# Covering a Charged Helix Face: A Nanobody Against DNA Gyrase Subunit A

A glutamate stands among the isoleucines and leucines of a helix, so a binder covering this site meets both a negative charge and a greasy surface. The target is DNA gyrase subunit A from Micrococcaceae, shown here as a fragment that may be one domain. Gyrase uses ATP to introduce negative supercoils into bacterial DNA.

Target sequence: MHESELQTKQEMMILEALVQAIDRREEVFDAIGSSENLDEANLRVSQLLGVGENCGRAVLDMQARRFTRDQRQILALHLEELRSKLSRAQ

The binder is a nanobody, which reaches the target mainly through three loops, CDR1, CDR2 and CDR3. Numbers count straight along each chain as shown.

Starting nanobody: QVQLQESGGGLVQAGGSLRLSCTYSGQTFDIFALGWFRQAPGKERETVATIYSYGGSTQYADAVKGRFTISRDNAKDTVYLEMNSLKPEDTAVYYCASRLIGGSPDYYDNWGQGTQVTVSS

The two are predicted to dock like this:
Amino acid sequence: MHESELQTKQEMMILEALVQAIDRREEVFDAIGSSENLDEANLRVSQLLGVGENCGRAVLDMQARRFTRDQRQILALHLEELRSKLSRAQ
Amino acid sequence: QVQLQESGGGLVQAGGSLRLSCTYSGQTFDIFALGWFRQAPGKERETVATIYSYGGSTQYADAVKGRFTISRDNAKDTVYLEMNSLKPEDTAVYYCASRLIGGSPDYYDNWGQGTQVTVSS
Repeated sequence: MHESELQTKQEMMILEALVQAIDRREEVFDAIGSSENLDEANLRVSQLLGVGENCGRAVLDMQARRFTRDQRQILALHLEELRSKLSRAQ
Repeated sequence: QVQLQESGGGLVQAGGSLRLSCTYSGQTFDIFALGWFRQAPGKERETVATIYSYGGSTQYADAVKGRFTISRDNAKDTVYLEMNSLKPEDTAVYYCASRLIGGSPDYYDNWGQGTQVTVSS
């Protein structure tokens, strides 16, 4: 059983959103802190990062301990592996 | 390391329903994805459904879309597969598996023992 290309693209979108959110953490937390509720926060974060609402939800679900530099690197390496996988699929 | 244990398999008539459960423990913070897989006799193991730790997004095999639902209860460290409108071709051993952040995209790190689902016509 192998992961489909669609599944790989979805995982890449999640990881791209998480890495971008860590890099823009001050903007992300400002957007969250100025929101009245989670639905508004999801919209604001999604718009800020230019991602879909599922990816905005992924950012809101991220635990704060993912924001250290080594944790960012783990996510970034995972993302690069998925990019390589898609390149090889052609 | 993540330990996984499936339950809820059994014999069911076509058109019936079952809910599979999978409890997980250990290195749960690092889980990126949980999945249900199945393997029928003489066939390759195939992905059935995936749920991600971030955002709760899901993916389904085409053969099960609209009939199966994957869900996760973080308070119980359990992932479920709700199977409705079961068909004889759904007969297989069903496995729960986890994949950690940073792992190979094609390789789930830890697997349960499997639970048999048999759908009779």

The glutamate is target Glu11. In the starting complex, binder Arg99 forms a salt bridge with it, Tyr52 hydrogen-bonds to it, and Phe32 lies against it and its neighbors Ile14 and Leu15. To one side, binder Asp30 pairs with target Arg66; to the other, Asp106 pairs with target Lys85. All structures and all effects on binding described here are computed by a prediction model, not measured in a laboratory.

Each trial alters the working design, the best so far. A variant predicted to be better replaces it; any other is set aside.

## Trial 1: Y54F, L100D, G103S

The first trial combines Y54F in CDR2 with L100D and G103S in CDR3. Together they are predicted to improve binding, and all three enter the working design. Tyr54 touches target Leu18, Ala58 and Met62 and hydrogen-bonds to Arg66; Phe54 keeps the contacts but not the hydrogen bond. Leu100 and Gly103 only graze His78. Asp100 makes no lasting contact, and Ser103 still grazes. Since the Asp30–Arg66 salt bridge also disappears, the contacts do not explain the gain.

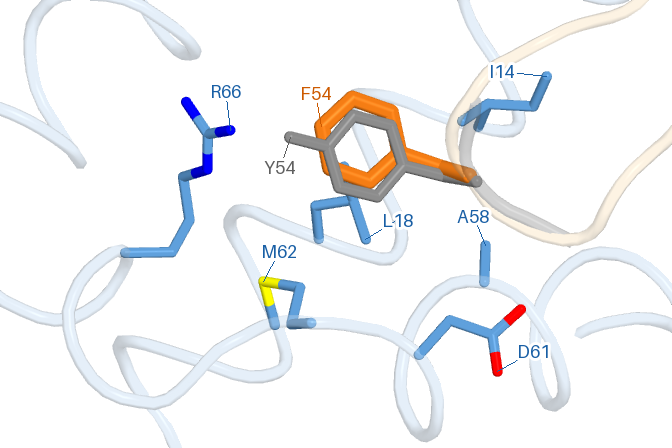
Y54F in close-up, with the old side chain gray, the new one orange, and target Ile14, Leu18, Ala58, Asp61, Met62 and Arg66 blue. Throughout, dashed lines are the polar contacts of just the one model drawn; the text follows the consensus of the predictions, so the two can differ.

## Trial 2: R99Y, G102D, D106Y

Three CDR3 substitutions come together here: R99Y, G102D and D106Y. The variant scores below the working design in predicted binding. Arg99 and Asp106 hold salt bridges with target Glu11 and Lys85. Tyr99 instead hydrogen-bonds to Glu11 and His78, while Tyr106 spreads over Gln7, Thr8, Glu11 and Lys85. Asp102 loses the backbone hydrogen bond that Gly102 makes to His78. A likely reason for the decline is that neutral tyrosines cannot replace two charge pairs.

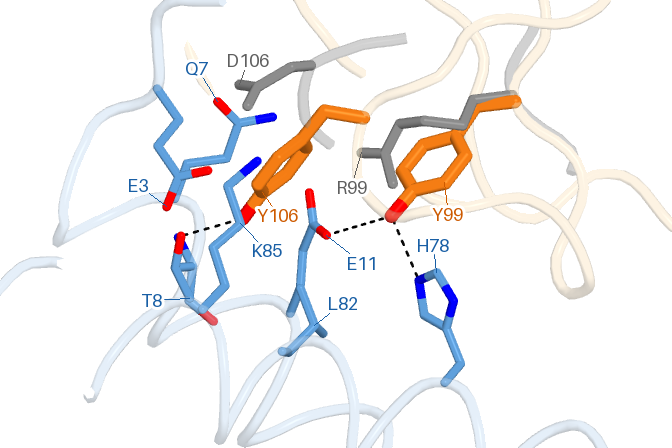
D106Y and R99Y beside target Glu3, Gln7, Thr8, Glu11, His78, Leu82 and Lys85.

## Trial 3: R99V

A single substitution, R99V, now tests the same CDR3 position alone. It is predicted to impair binding severely. Arg99 pairs with target Glu11, whereas Val99 finds no lasting partner. Phe29 gains contact with target Gln71 and Phe54 loses Met62, but the central change is probably that valine, being uncharged and nonpolar, leaves Glu11 without its salt bridge.

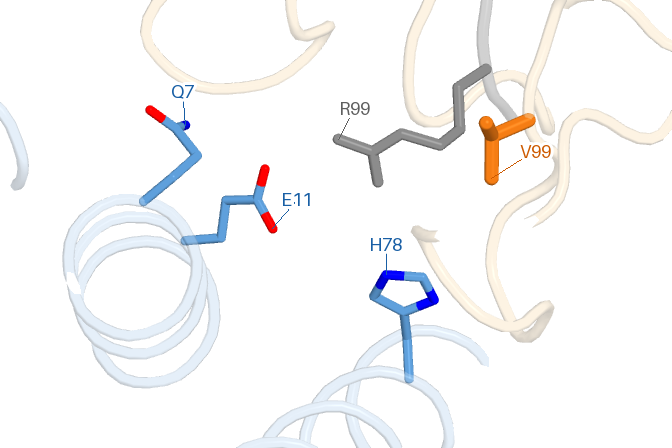
R99V, drawn with target Gln7, Glu11 and His78.

## Trial 4: S57F

In CDR2, S57F exchanges a small polar side chain for a large aromatic one. Predicted binding is improved, and Phe57 joins the working design. Ser57 only brushes target Gln10 and Asn54. Phe57 lies against both, and also against Met13, Ile14 and Cys55. The added nonpolar contact plausibly outweighs the one listed loss, a hydrogen bond from Gln59 to Gln10.

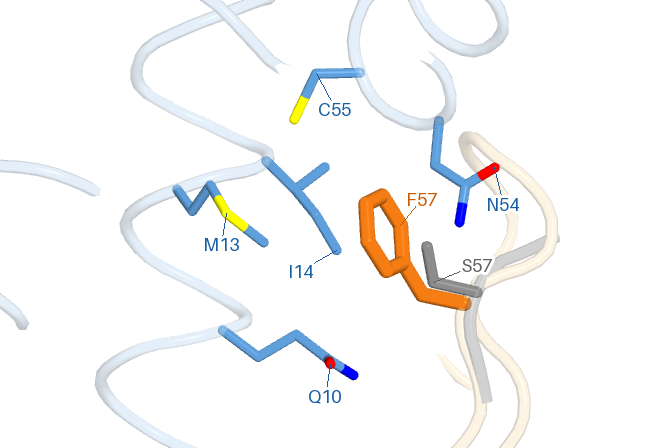
S57F with target Gln10, Met13, Ile14, Asn54 and Cys55.

## Trial 5: G55A, G102E, D106E

This trial joins G55A in CDR2 to G102E and D106E in CDR3. The combination is expected to reduce affinity greatly. Gly55 passes lightly over target Asn54, Arg57 and Ala58, while Ala55 presses on Ile14. Glu102 touches Ile74 but gives up Gly102's backbone hydrogen bond to His78. Glu106 keeps the negative charge of Asp106, yet no longer pairs with Lys85 and merely grazes Ser4. The longer side chain may suit that spot less well, though the trial cannot separate the three effects.

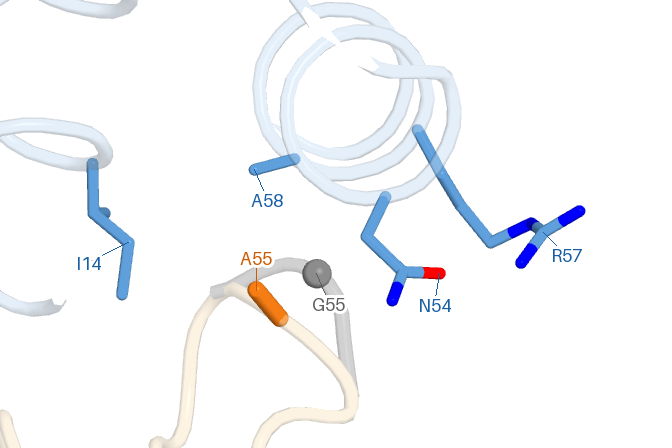
G55A near target Ile14, Asn54, Arg57 and Ala58.

## Trial 6: G56S, F57G

Two neighbors in CDR2 change at once, G56S and F57G. The pair is expected to hurt binding. Ser56 gains hydrogen bonds to target Asn54 through both side chain and backbone, and Gly57 adds a backbone hydrogen bond to the same residue. What goes is Phe57's contact with Gln10, Met13, Ile14, Asn54 and Cys55, along with the distant Asp106–Lys85 salt bridge. New polar contacts at Asn54 probably do not make up for the missing aromatic surface.

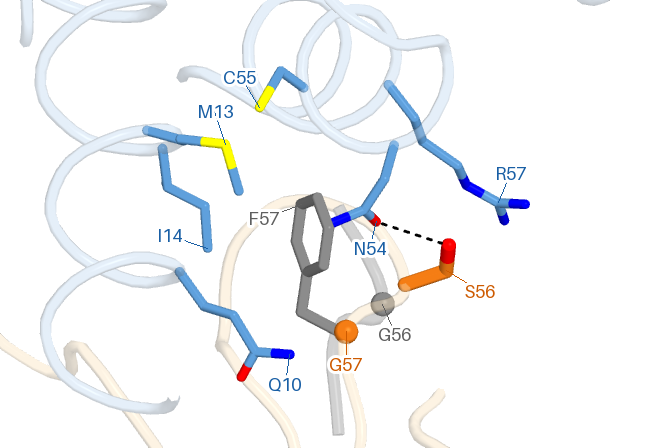
F57G and G56S around target Gln10, Met13, Ile14, Asn54, Cys55 and Arg57.

## Trial 7: G55N, F57Y, D106E

G55N and F57Y in CDR2 are paired with D106E in CDR3. Predicted binding is greatly reduced. In the working design, Phe57 covers target Gln10, Met13, Ile14, Asn54 and Cys55, Asp106 pairs with Lys85, and Gly55 lightly meets Asn54, Arg57 and Ala58. For the variant, the model settles on no reliable placement of the new residues, so no contact can account for the result or single out a substitution.

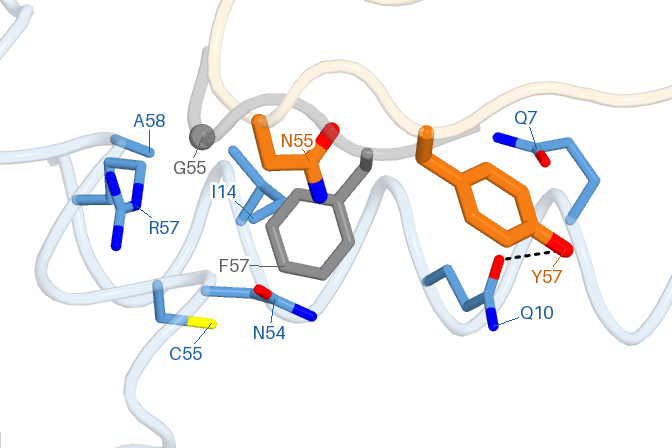
F57Y and G55N with target Gln7, Gln10, Ile14, Asn54, Cys55, Arg57 and Ala58.

## Trial 8: Y52R, I101L

Y52R in CDR2 accompanies I101L in CDR3. The variant scores far below the working design in predicted binding. Tyr52 hydrogen-bonds to target Glu11 and lies on Ile14. Arg52 forms a salt bridge with Glu11 and a hydrogen bond to Gln10, but leaves Ile14. Leu101 retains Ile101's contacts with Ile74 and Leu75 and adds His78. Losing the aromatic ring beside Ile14 may matter, but these contacts do not explain so large a drop.

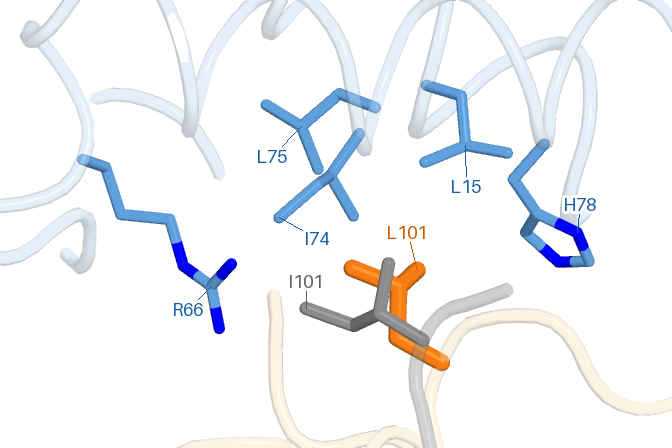
I101L among target Leu15, Arg66, Ile74, Leu75 and His78.

## Trial 9: F54Y, G55Y

Adjacent CDR2 positions both become tyrosine through F54Y and G55Y. Together they are predicted to impair binding strongly. Phe54 touches target Ile14, Leu18 and Arg66; Tyr54 keeps the first two and exchanges Arg66 for Ala58. Tyr55 rests on Arg57, where Gly55 made only light contact with Asn54, Arg57 and Ala58. A bulky ring in place of glycine may disturb this close stretch of loop, although the pair leaves the cause open.

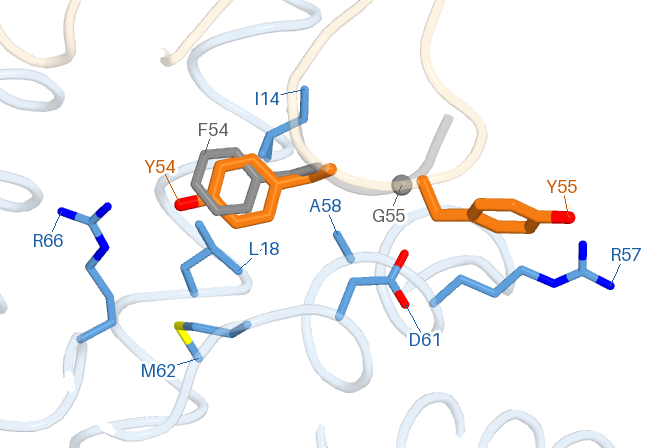
F54Y and G55Y with target Ile14, Leu18, Arg57, Ala58, Asp61, Met62 and Arg66.

## Trial 10: F57L, T58M

F57L and T58M change two more CDR2 neighbors. The variant is expected to bind less well. Leu57 holds on to target Gln10 but loses Phe57's contacts with Met13, Ile14, Asn54 and Cys55. Met58 makes no lasting contact, and Thr58 had only grazed Gln10. Leucine is nonpolar too, but smaller and without an aromatic ring, which probably explains its poorer cover.

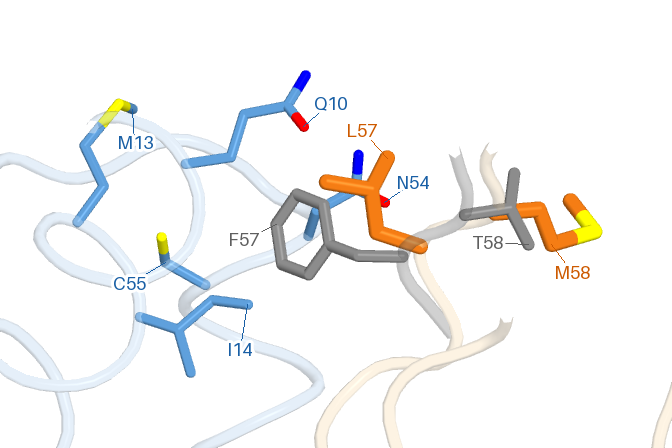
F57L and T58M beside target Gln10, Met13, Ile14, Asn54 and Cys55.

## Trial 11: Y52K, I101K

Lysine enters twice, through Y52K in CDR2 and I101K in CDR3. A large loss of affinity is predicted. Tyr52 serves target Glu11 and Ile14, and Ile101 covers Ile74 and Leu75. Neither lysine is placed reliably by the model, so new contacts cannot be compared. A charged side chain is nonetheless a poor chemical match for the nonpolar pair that Ile101 covers.

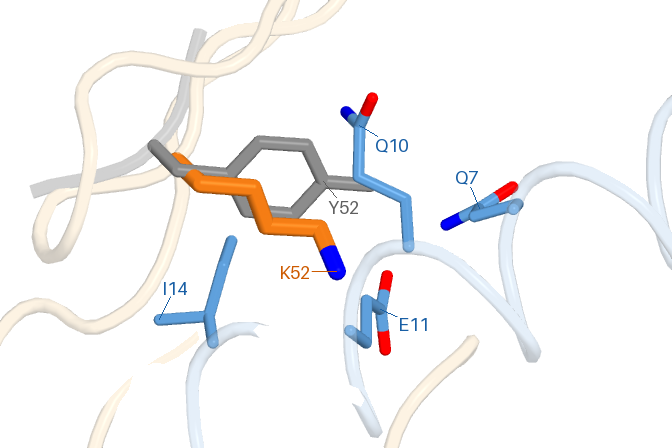
Y52K, laid onto the earlier design's pose, with target Gln7, Gln10, Glu11 and Ile14.

## Trial 12: F29W, S103A

F29W in CDR1 is combined with S103A in CDR3. Predicted binding is reduced. Phe29 touches target Gln63, Arg65, Arg66 and Gln71, whereas Trp29 rests only on Arg65, with backbone hydrogen bonds to Gln63 and Arg66. Residue 103 grazes His78 either way. The Asp30–Arg66 salt bridge returns, but Ile101 loses Ile74. The larger ring at 29 brings less contact, a possible reason for the decline.

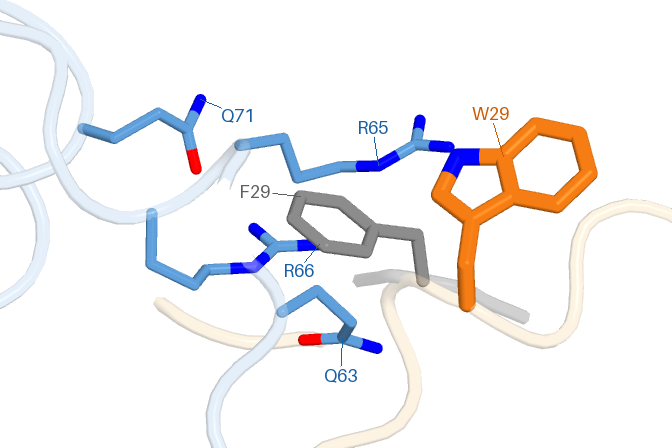
F29W with target Gln63, Arg65, Arg66 and Gln71.

## Trial 13: F29Y, F57L

F29Y in CDR1 meets F57L in CDR2. The pair is expected to hurt binding badly. Tyr29 gains side-chain hydrogen bonds to target Arg65 and Arg66, and Asp30 again pairs with Arg66. Leu57 keeps Gln10, Ile14 and Asn54 but loses Met13 and Cys55. The reduced cover from leucine may contribute, yet with so many polar gains, the contacts leave the size of the loss unexplained.

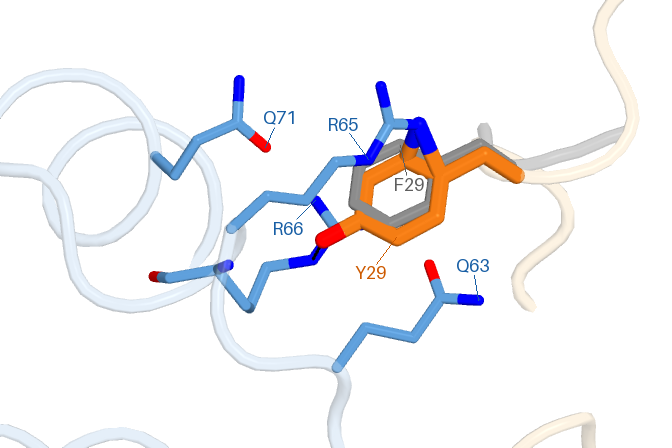
F29Y with target Gln63, Arg65, Arg66 and Gln71.

## Trial 14: Y52H, D106S

Y52H in CDR2 and D106S in CDR3 alter both sides of the interface. The variant is predicted to bind less well. His52 reproduces Tyr52's listed contacts, a hydrogen bond to target Glu11 and cover over Glu11 and Ile14. Ser106 makes no lasting contact, so Asp106's salt bridge with Lys85 is gone, although binder Ser104 now hydrogen-bonds to that lysine. The lost charge pair is a plausible cause, but histidine's share cannot be excluded.

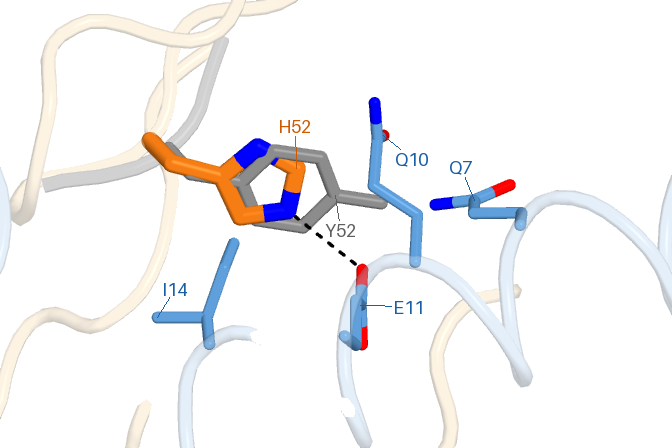
Y52H beside target Gln7, Gln10, Glu11 and Ile14.

## Trial 15: I101P

I101P stands alone, in CDR3. It is predicted to impair binding severely. Ile101 lies firmly against target Ile74 and Leu75; Pro101 makes only slight contact with them and with Arg66. Proline's smaller nonpolar side chain probably covers this patch too thinly.

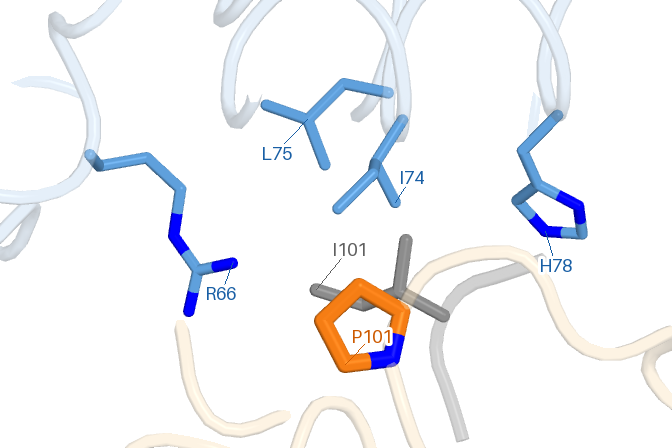
I101P with target Arg66, Ile74, Leu75 and His78.

## Trial 16: F54G, R99L, G102S

F54G in CDR2 joins R99L and G102S in CDR3. Predicted binding falls far below that of the working design. Phe54 covers target Ile14, Leu18 and Arg66, Arg99 pairs with Glu11, and Gly102 makes a backbone hydrogen bond to His78. The model gives none of the replacements a dependable position. Leucine cannot form the salt bridge and glycine has no side chain to cover the surface, so both may contribute.

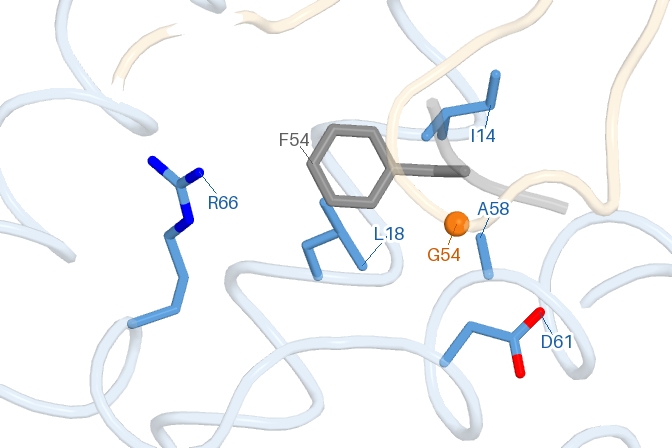
F54G with target Ile14, Leu18, Ala58, Asp61 and Arg66.

## Trial 17: F29K, F54Y

F29K in CDR1 is paired with F54Y in CDR2. Together they are expected to enhance affinity, and Lys29 and Tyr54 enter the working design. Lys29 keeps contact with target Arg65 and makes a backbone hydrogen bond to Gln63. Tyr54 hydrogen-bonds to Gln63 and touches Leu18, Ala58, Asp61 and Met62. Asp30 pairs with Arg66 once more, and Phe32 regains Ile14. Tyrosine's mix of ring and polar group may suit this mixed surface, but the gain belongs to the pair.

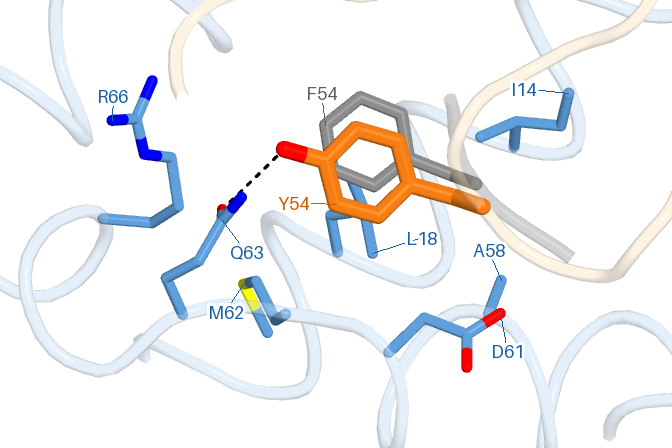
F54Y among target Ile14, Leu18, Ala58, Asp61, Met62, Gln63 and Arg66.

## Trial 18: F57T, I101M, P105Y

F57T in CDR2 is combined with I101M and P105Y in CDR3. The variant scores below the working design in predicted binding. Thr57 keeps only target Gln10 of Phe57's five contacts. Met101 matches Ile101's present contacts, Arg66 and Leu75. Tyr105 reaches Ser4, Gln7, Leu82 and Lys85, where Pro105 touches Leu82 alone. The smaller, more polar threonine is a likely weak point, though not an isolated one.

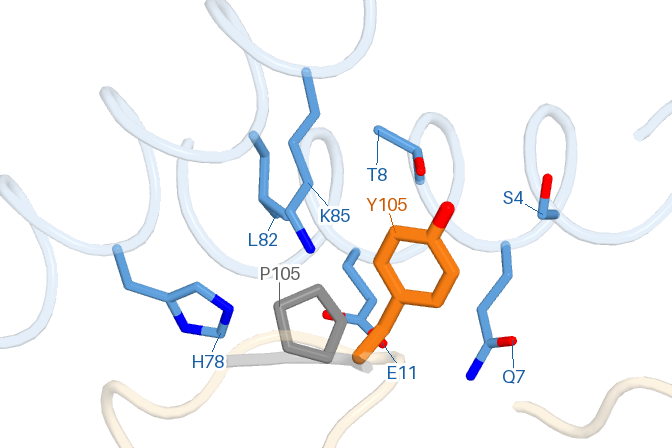
P105Y with target Ser4, Gln7, Thr8, Glu11, His78, Leu82 and Lys85.

## The final design

The overall best is the working design from Trial 17, predicted to bind far better than the start. It differs by F29K, S57F, L100D and G103S; position 54 is tyrosine again.

Final nanobody: QVQLQESGGGLVQAGGSLRLSCTYSGQTKDIFALGWFRQAPGKERETVATIYSYGGFTQYADAVKGRFTISRDNAKDTVYLEMNSLKPEDTAVYYCASRDIGSSPDYYDNWGQGTQVTVSS

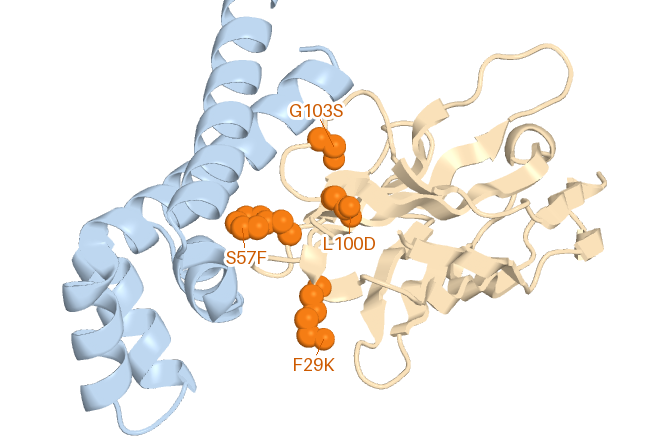
The whole final complex, with the target pale blue, the binder pale orange, and the side chains that differ from the start as orange spheres.

## What this target wants from a binder

The predictions favor a positive charge facing target Glu11. Binder Arg99 supplies it, and its loss in R99V alone is costly. Tyrosine at 52 complements it, touching both Glu11 and Ile14; arginine, lysine and histidine there all appear in weaker variants, though always with another substitution.

They also favor a large aromatic side chain at 57, over target Gln10, Met13, Ile14, Asn54 and Cys55. S57F shows this by itself. Glycine, leucine, threonine and even tyrosine occur only in losing combinations. At 101, a nonpolar side chain suits target Leu75 and its surroundings. Proline alone fails badly in prediction, while the cases against leucine, methionine and lysine are less certain because each came with other changes.

At the edges, the favored charges are negative: Asp30 toward target Arg66 and Asp106 toward Lys85. Glutamate, serine and tyrosine at 106 all lose the Lys85 salt bridge, in mixed trials. Nearby target Glu3 is a reason for caution about adding more negative charge.

Position 54 accepts phenylalanine or tyrosine in improving combinations, so the choice between them remains open. Lysine at 29 is supported only alongside Tyr54. Glycine at 55 and 102 seems best left alone, since every replacement tried there belongs to a losing combination. Above all, the predictions advise against giving up the Arg99 charge or the cover from Phe57 and Ile101 for scattered new polar contacts.